# Mutating a minibinder against branched-chain amino acid aminotransferase

The target is branched-chain amino acid aminotransferase.

Target sequence: MKKIVFLGLLLVAFVACKDSKNNEKPAQESTKEMAYASFGEKIDAENVLTTAQINEKYNNLKVGDTLDVKFTSKINSVCSKKGCWMRLDLGEEKEVMVKFKDYGFFMPLDAEGEVIVNGKAFVQETSVDELKHYAEDAGKSEEEIAKITEPSKTLSFVADGVLLKK

Starting binder sequence: PVWEGYKSWEDFEKAVRILFYDLLNRYAENGIFKDLKEFFRVFLRKAAKKFGLKKEDMEEFYEEYVEGAEDDEIDEIYDEFIEWLRGR

Predicted starting complex, target first:
């Protein structure tokens, strides 16, 4: 069934004698439940932090700690090969790197728009020693390795379930 | 078979998948690897160590599938690696 989004409307007009300006909002509730594609474990749209709220949680999150949370955001980008990660907007020019639990599911390559994700929020740190080890394994020169002097930190999330707004 | 230490092929493939994507995502997060060749050199060495695979076999795979490949073939090469492992 194709939606006629031209009217902005997943709404079904109730033809019971009204041209239904759609003063009723049955489609908003129905459409909300029908408006998501689900990936990974099934989750609901209850108790969802806003983008501003999860951004504030990240501001107070320490390396080594995790937060079990559900939040909404917009997709900035998806891995172009298999959808094995996505970057979500946190506002304030910040992003979170989202990976999927056990890589047991992926996002569609063309996924865009609003999502709800459930899972674990954390700050991923990669130490100087670990970065140097990766560089050594990659065959980088001693000069390149010597330039690695600071750890790397990334706002991170492992999703066990995702709702993608259709 | 290379998966003999696991309950099933699926459990082994899951372990390989986790190693691969964890490492690939660190590439995306940290800019550690400049290209597919650096990434696969590290991945294949780690896989050989973790799963007890022969280093000679890893070098053979690298030469055949990785050395001439373009960076946008990463997932295709991973799929080839999984099939190649299954046949061992």
């Amino acid at each position: 069934m194709k939606k006629i989004v031209f009217l902005g409307l997943l709404l079904v007009a109730f033809v019971a004698c009204k041209d239904s300006k759609n003063n009723e909002k049955p489609a908003q509730e129905s459409t909300k439940e029908m408006a998501y594609a689900s990936f990974g474990e099934k989750i609901d749209a209850e108790n969802v932090l806003t983008t501003a709220q999860i951004n504030e949680k990240y501001n107070n999150l320490k390396v080594g700690d995790t937060l079990d949370v559900k939040f909404t955001s917009k997709i900035n980008s998806v891995c172009s090969k298999k959808g094995c990660w996505m970057r979500l907007d946190l506002g304030e020019e910040k992003e979170v790197m989202v990976k999927f639990k056990d890589y047991g599911f992926f996002m569609p390559l063309d996924a865009e728009g609003e999502v709800i994700v459930n899972g674990k929020a954390f700050v991923q740190e990669t130490s100087v020693d670990e970065l140097k080890h990766y560089a050594e394994d990659a065959g980088k020169s001693e000069e390149e390795i010597a330039k690695i002097t600071e750890p790397s930190k990334t706002l991170s999330f492992v999703a066990d379930g995702v709702l993608l707004k259709k | 078979p290379v998966w003999e230490g696991y309950k099933s092929w699926e459990d082994f493939e899951k372990a390989v998948r986790i190693l691969f994507y964890d490492l690939l995502n660190r590439y995306a997060e940290n800019g550690i690897f400049k290209d597919l060749k650096e990434f696969f050199r590290v991945f294949l060495r780690k896989a050989a160590k973790k799963f007890g695979l022969k280093k000679e076999d890893m070098e053979e795979f690298y030469e055949e599938y990785v050395e001439g490949a373009e960076d946008d073939e990463i997932d295709e090469i991973y799929d080839e690696f999984i099939e190649w492992l299954r046949g061992r």

All structures and binding effects described here are computed, not measured.

## Asp75 to Gln

Mutating binder Asp75 to Gln leaves predicted affinity about the same. In helix 4, the aspartate lies against target Lys81 and Lys82, whereas glutamine reaches only Lys82. A negative charge here seems unnecessary despite the neighboring lysines. The starting design remains the template, the best design so far, on which the next variant is built.

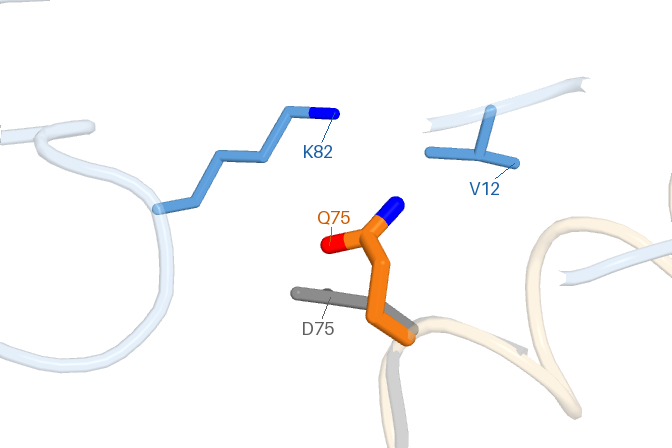
Binder Asp75 (gray, overlaid on the new pose) to Gln (orange), with target Val12 and Lys82 in blue. Here and below, any dashes link polar atoms that lie close in one sampled model; some don't hold up in repeat predictions, and the text doesn't count them.

## Lys34 to Ile

With binder Lys34 changed to Ile, predicted affinity rises sharply. This loop lysine only grazes target Lys140, while isoleucine rests against target Asp137 and Ala138. A nonpolar side chain plausibly suits the alanine's methyl group and avoids placing like charges together.

The binder also shifts, so the gain may not be purely local. Its Arg26 meets target Gln124, and its Tyr27 contacts target Tyr134 and hydrogen-bonds to Asp137. Binder Leu23, Asn25 and Ile32 lose contacts with target Tyr134, Trp85 and Lys140, respectively. This variant becomes the template.

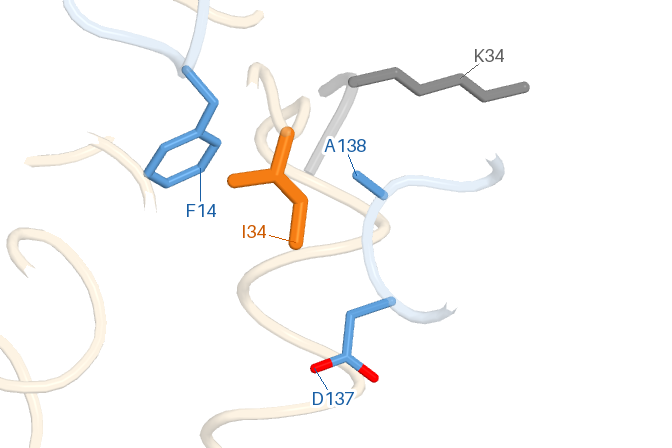
Binder Lys34 to Ile, overlaid in the new pose, with target Phe14, Asp137 and Ala138.

## Asp72 to Gln

Changing binder Asp72 to Gln has little predicted effect on binding. Neither residue holds a steady contact from this helix 4 position. The pose moves and binder Glu73 gains a salt bridge to target Lys81, without evident benefit, so the template is kept.

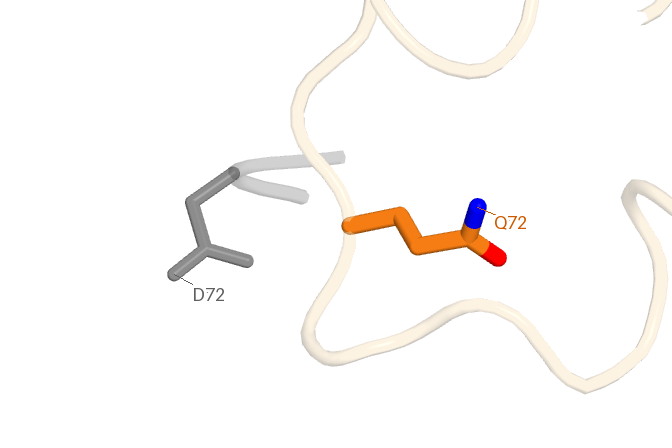
Binder Asp72 to Gln, overlaid in the new pose, with no target residue near enough to show.

## Asn30 to Ile

The binder mutation Asn30 to Ile is predicted to strengthen binding. In helix 1, asparagine touches target Thr126 and Leu131 and hydrogen-bonds to Ser152. Isoleucine gives up that bond but keeps the packing and adds target Tyr134, suggesting that this patch favors a hydrophobic partner.

Among nearby adjustments, binder Tyr27 moves its hydrogen bond from target Asp137 to the Tyr134 backbone, and binder Asn25 regains target Trp85. Ile30 is carried forward.

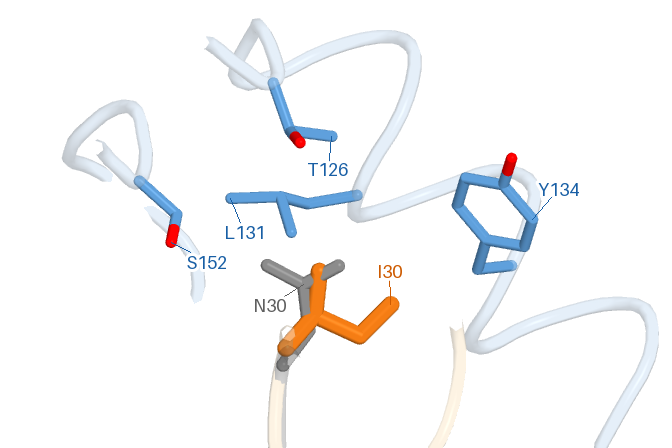
Binder Asn30 to Ile, with target Thr126, Leu131, Tyr134 and Ser152.

## Glu38 to Arg and Asp75 to Ile

When the binder takes both Glu38 to Arg and Asp75 to Ile, the modelled interface improves. In helix 2, glutamate hardly reaches the target, but arginine lies along target Asp137, Ala138 and Gly139 and hydrogen-bonds to the Asp137 backbone. Its positive charge may suit this acidic helix end.

Binder Ile75 contacts target Lys81 in place of Lys82, which binder Tyr21 now touches. The gain cannot be assigned to either mutation alone, and both enter the template.

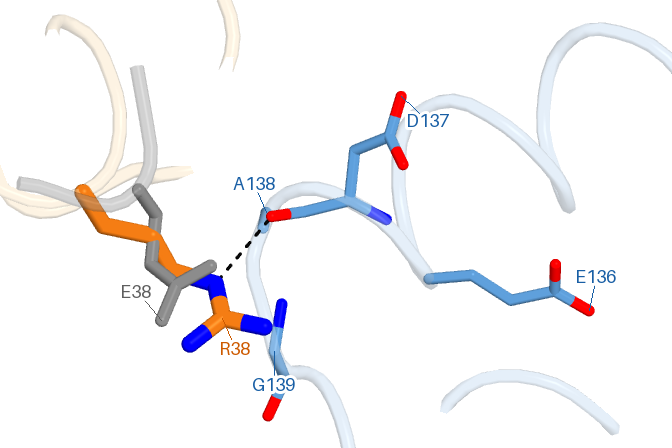
Binder Glu38 to Arg, with target Glu136, Asp137, Ala138 and Gly139.

## Asn25 to Leu and Ala28 to Leu

Together, binder Asn25 to Leu and Ala28 to Leu leave predicted affinity level. In helix 1, Leu25 packs against target Trp85, Lys99 and Tyr103 but forfeits hydrogen bonds to Tyr103 and the Cys84 backbone. Binder Leu28 keeps target Trp85 and adds Met97, while its backbone loses a hydrogen bond to Arg87. Nonpolar contact may offset the lost polar bonds. Neither mutation is retained.

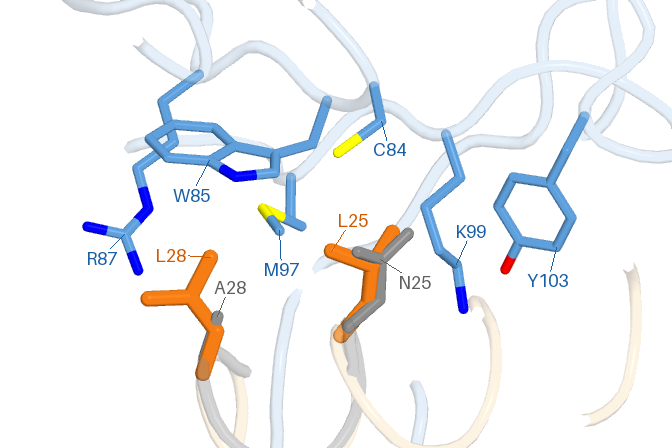
Binder Asn25 to Leu and Ala28 to Leu, with target Cys84, Trp85, Arg87, Met97, Lys99 and Tyr103.

## Asn25 to Val

Binder Asn25 to Val is predicted neither to improve nor to impair binding. Valine fits against target Cys84, Trp85, Lys99 and Tyr103 without asparagine's hydrogen bonds, which therefore seem replaceable. The salt bridge to target Lys99 passes from binder Glu29 to binder Asp22. The template keeps Asn25.

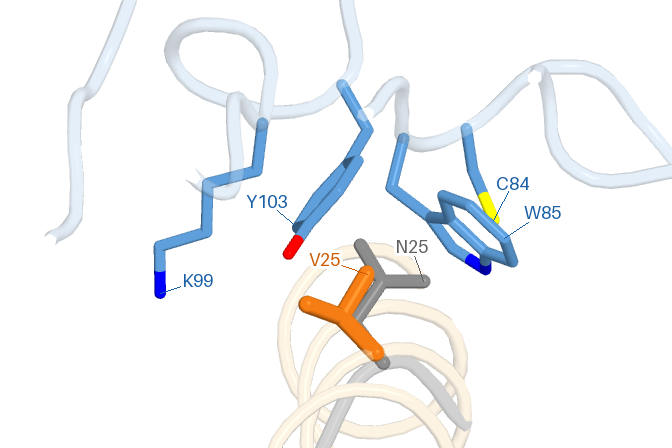
Binder Asn25 to Val, with target Cys84, Trp85, Lys99 and Tyr103.

## Arg45 to Gln

Predicted affinity holds steady on mutating binder Arg45 to Gln. The helix 2 arginine forms a salt bridge with target Asp137, and glutamine makes no lasting contact. Binder Lys46 also pairs with that aspartate, which may cushion the loss. The template is unchanged.

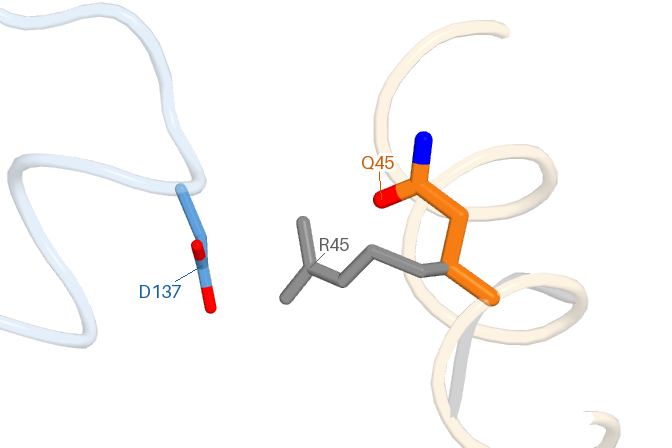
Binder Arg45 to Gln, with target Asp137.

## Arg17 to Val and Tyr21 to Gln

Combining binder Arg17 to Val with Tyr21 to Gln is predicted to weaken binding greatly. In helix 1, arginine hydrogen-bonds to the backbone of target Asp102 and Tyr103, whereas valine has no steady partner. The binder's tyrosine spans target Lys82, Cys84, Tyr103 and Phe106, of which glutamine keeps only Tyr103. Binder Lys14 also loses its salt bridge to target Asp102.

The hold on these target loops appears to loosen, though either mutation or both could be responsible. The variant is discarded.

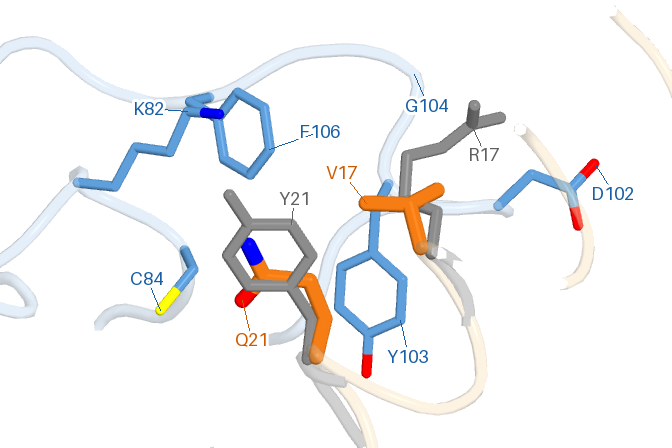
Binder Arg17 to Val and Tyr21 to Gln, with target Lys82, Cys84, Asp102, Tyr103, Gly104 and Phe106.

## Lys46 to Asn

Mutating binder Lys46 to Asn makes little difference to predicted binding. The shorter side chain loses the salt bridge from helix 2 to target Asp137 and finds no replacement. As with binder Arg45, an individual charge pair here seems dispensable. Lys46 stays in the template.

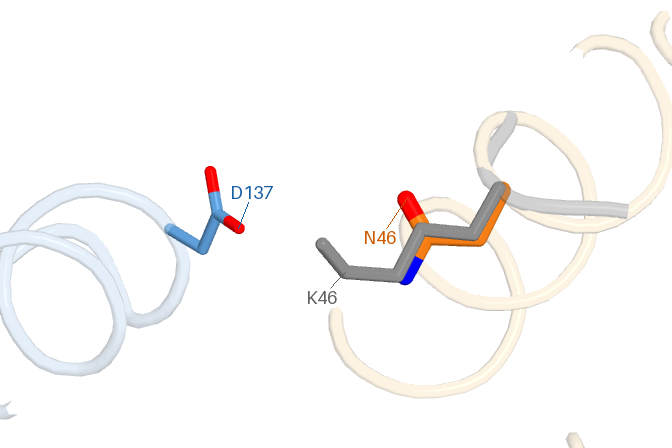
Binder Lys46 to Asn, with target Asp137.

## Asp22 to Phe

With binder Asp22 changed to Phe, the modelled interface is about as good as before. Both helix 1 residues touch target Tyr103, but phenylalanine cannot supply the aspartate's hydrogen bond, and binder Asn25 loses its own bond to that tyrosine. Aromatic packing may compensate. The mutation is not adopted.

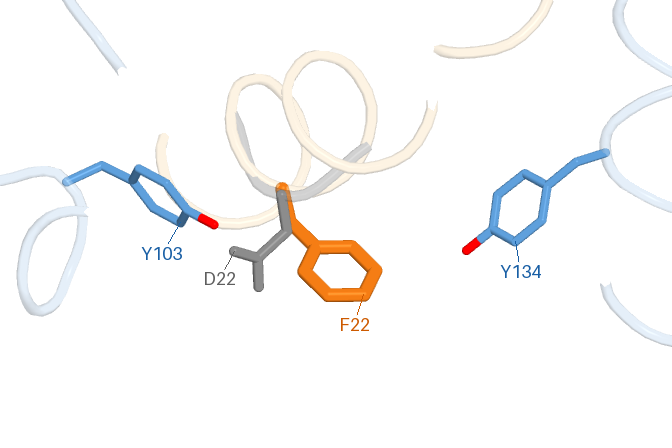
Binder Asp22 to Phe, with target Tyr103 and Tyr134.

## Ile30 to Arg

On changing binder Ile30 to Arg, predicted affinity falls steeply. Arginine still touches target Leu131 and Tyr134 and even hydrogen-bonds to Thr126. However, binder Arg26 and Tyr27 both lose their hydrogen bonds to target Tyr134.

A long, charged side chain probably fits this partly nonpolar patch poorly and disturbs its neighbors. That reading agrees with isoleucine's advantage over asparagine, and the template retains Ile30.

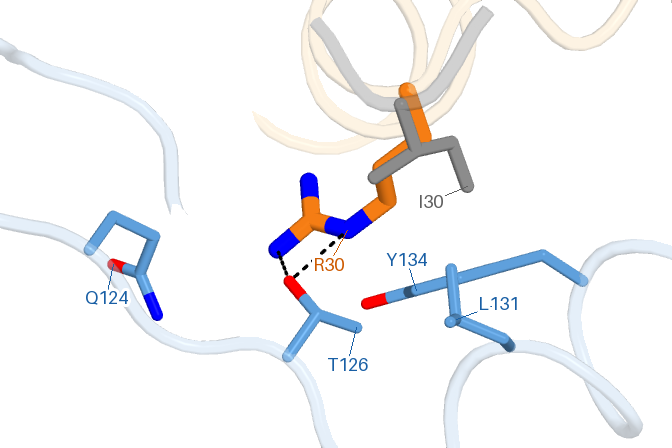
Binder Ile30 to Arg, with target Gln124, Thr126, Leu131 and Tyr134.

## Ile18 to His

Binder Ile18 to His leaves predicted binding essentially unaltered. Isoleucine in helix 1 simply touches target Asp102, while histidine also hydrogen-bonds to it and reaches Tyr103. Binder Arg17 loses its bond to the target Tyr103 backbone, perhaps cancelling the benefit. The template stands.

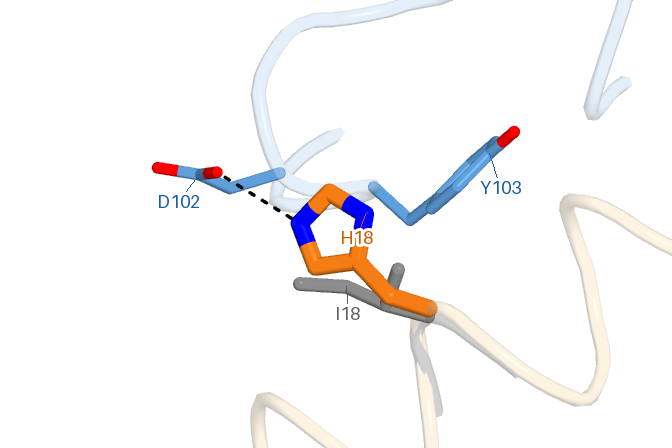
Binder Ile18 to His, with target Asp102 and Tyr103.

## Phe33 to Asp

The binder variant Phe33 to Asp roughly matches the template in predicted affinity. This loop position hydrogen-bonds to target Lys140 through its backbone in both cases, which may explain why such different side chains are tolerated. Phe33 is kept.

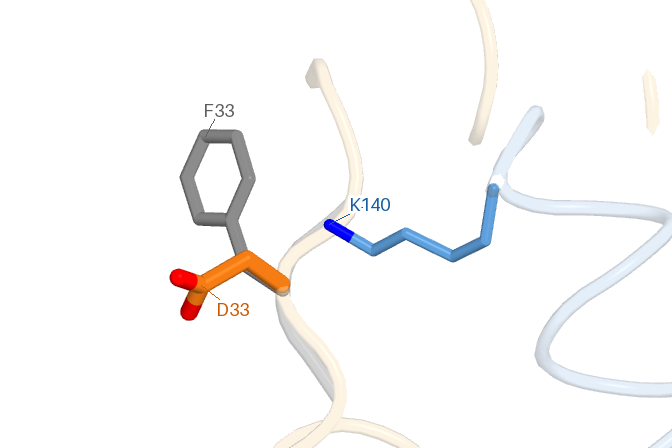
Binder Phe33 to Asp, with target Lys140.

## Tyr21 to Glu

Mutating binder Tyr21 to Glu is predicted to diminish binding. Glutamate forms a salt bridge with target Lys82 and still touches Tyr103, but leaves Cys84 and Phe106. Binder Arg17 also stops packing against target Tyr103, and binder Asn25 loses its bond to the target Cys84 backbone. A charge pair apparently cannot replace the ring's broad contact, so Tyr21 remains.

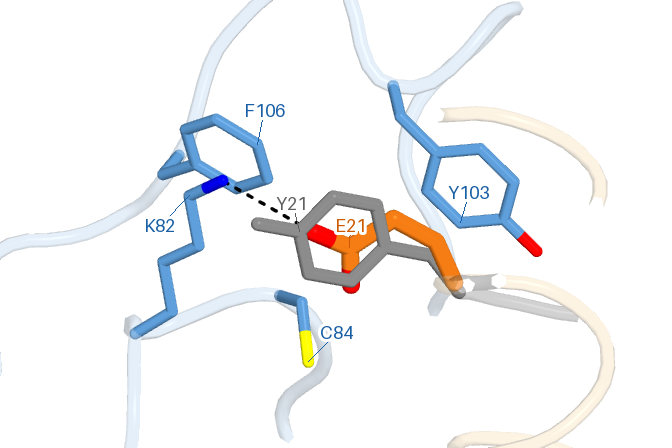
Binder Tyr21 to Glu, with target Lys82, Cys84, Tyr103 and Phe106.

## Arg45 to Lys

No appreciable change in binding is predicted for binder Arg45 to Lys. Lysine preserves the positive charge but not the salt bridge to target Asp137. Like glutamine at this position, it suggests that the bridge contributes little. The template keeps arginine.

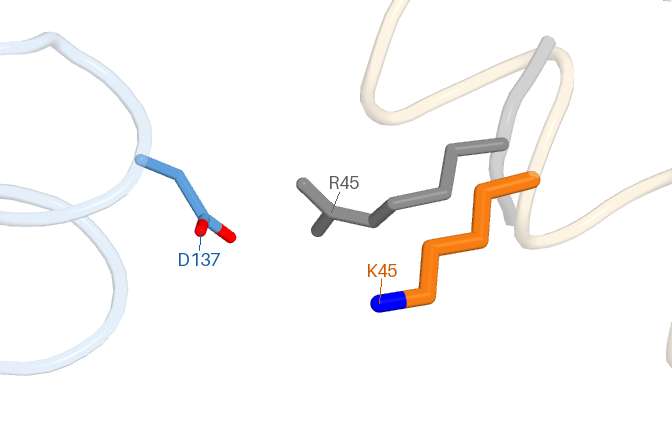
Binder Arg45 to Lys, with target Asp137.

## Leu23 to Val and Asn25 to Tyr

Pairing binder Leu23 to Val with Asn25 to Tyr leaves predicted affinity much the same. In helix 1, valine gives up only a marginal contact with target Tyr134. Binder Tyr25 lies against target Trp85, Met97 and Lys99 without asparagine's hydrogen bonds, again suggesting an accommodating site. Neither mutation is carried forward.

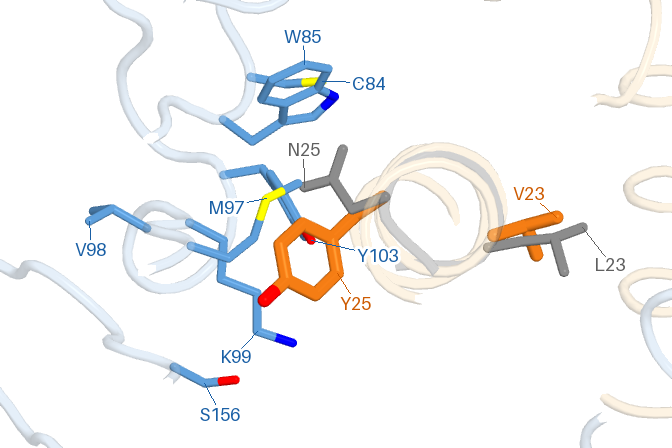
Binder Leu23 to Val and Asn25 to Tyr, with target residues including Cys84, Trp85, Met97, Lys99 and Tyr103.

## Arg17 to Lys and Arg38 to Thr

The modelled interface neither improves nor deteriorates appreciably with binder Arg17 to Lys and Arg38 to Thr. Lysine keeps the packing and backbone hydrogen bond at target Tyr103, though not the bond to Asp102. Threonine touches only target Ala138. Unless the mutations offset each other, neither position appears to require arginine. The template is unchanged.

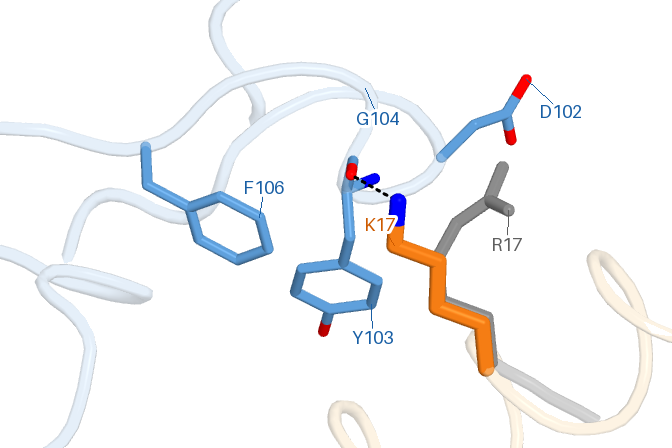
Binder Arg17 to Lys, with target Asp102, Tyr103, Gly104 and Phe106.

## The final design and the target's preferences

The best design carries Asn30 to Ile, Lys34 to Ile, Glu38 to Arg and Asp75 to Ile. Its predicted binding is far better than that of the starting design, and its interface is modelled with confidence.

Final binder sequence: PVWEGYKSWEDFEKAVRILFYDLLNRYAEIGIFIDLKRFFRVFLRKAAKKFGLKKEDMEEFYEEYVEGAEDDEIIEIYDEFIEWLRGR

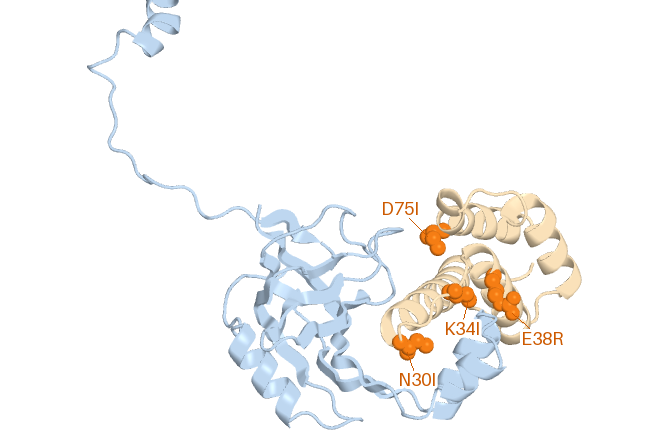
The final complex, with the target pale blue, the binder pale orange and the side chains that differ from the start as orange spheres.

The predictions favor nonpolar packing at binder positions 21, 30 and 34. Tyr21 spreads its ring over target Cys84, Tyr103 and Phe106. Ile30 suits target Leu131 and Tyr134 better than asparagine or arginine does, and Ile34 beside target Ala138 is strongly preferred to lysine.

Binder Arg38 and Ile75 are favored as a pair, although their separate contributions are unresolved. At binder position 17, a long hydrogen-bond donor, arginine or lysine, maintains contact with the target Tyr103 backbone, but this position is never varied alone.

Binder positions 18, 22, 25, 33, 45, 46 and 72 tolerate the substitutions tried, and individual salt bridges to target Asp137 appear optional. The predictions argue against arginine at binder position 30, glutamate at 21, and replacing Arg17 and Tyr21 together with valine and glutamine. At positions 21 and 30, they favor keeping well-fitted packing over trading it for a new salt bridge or hydrogen bond.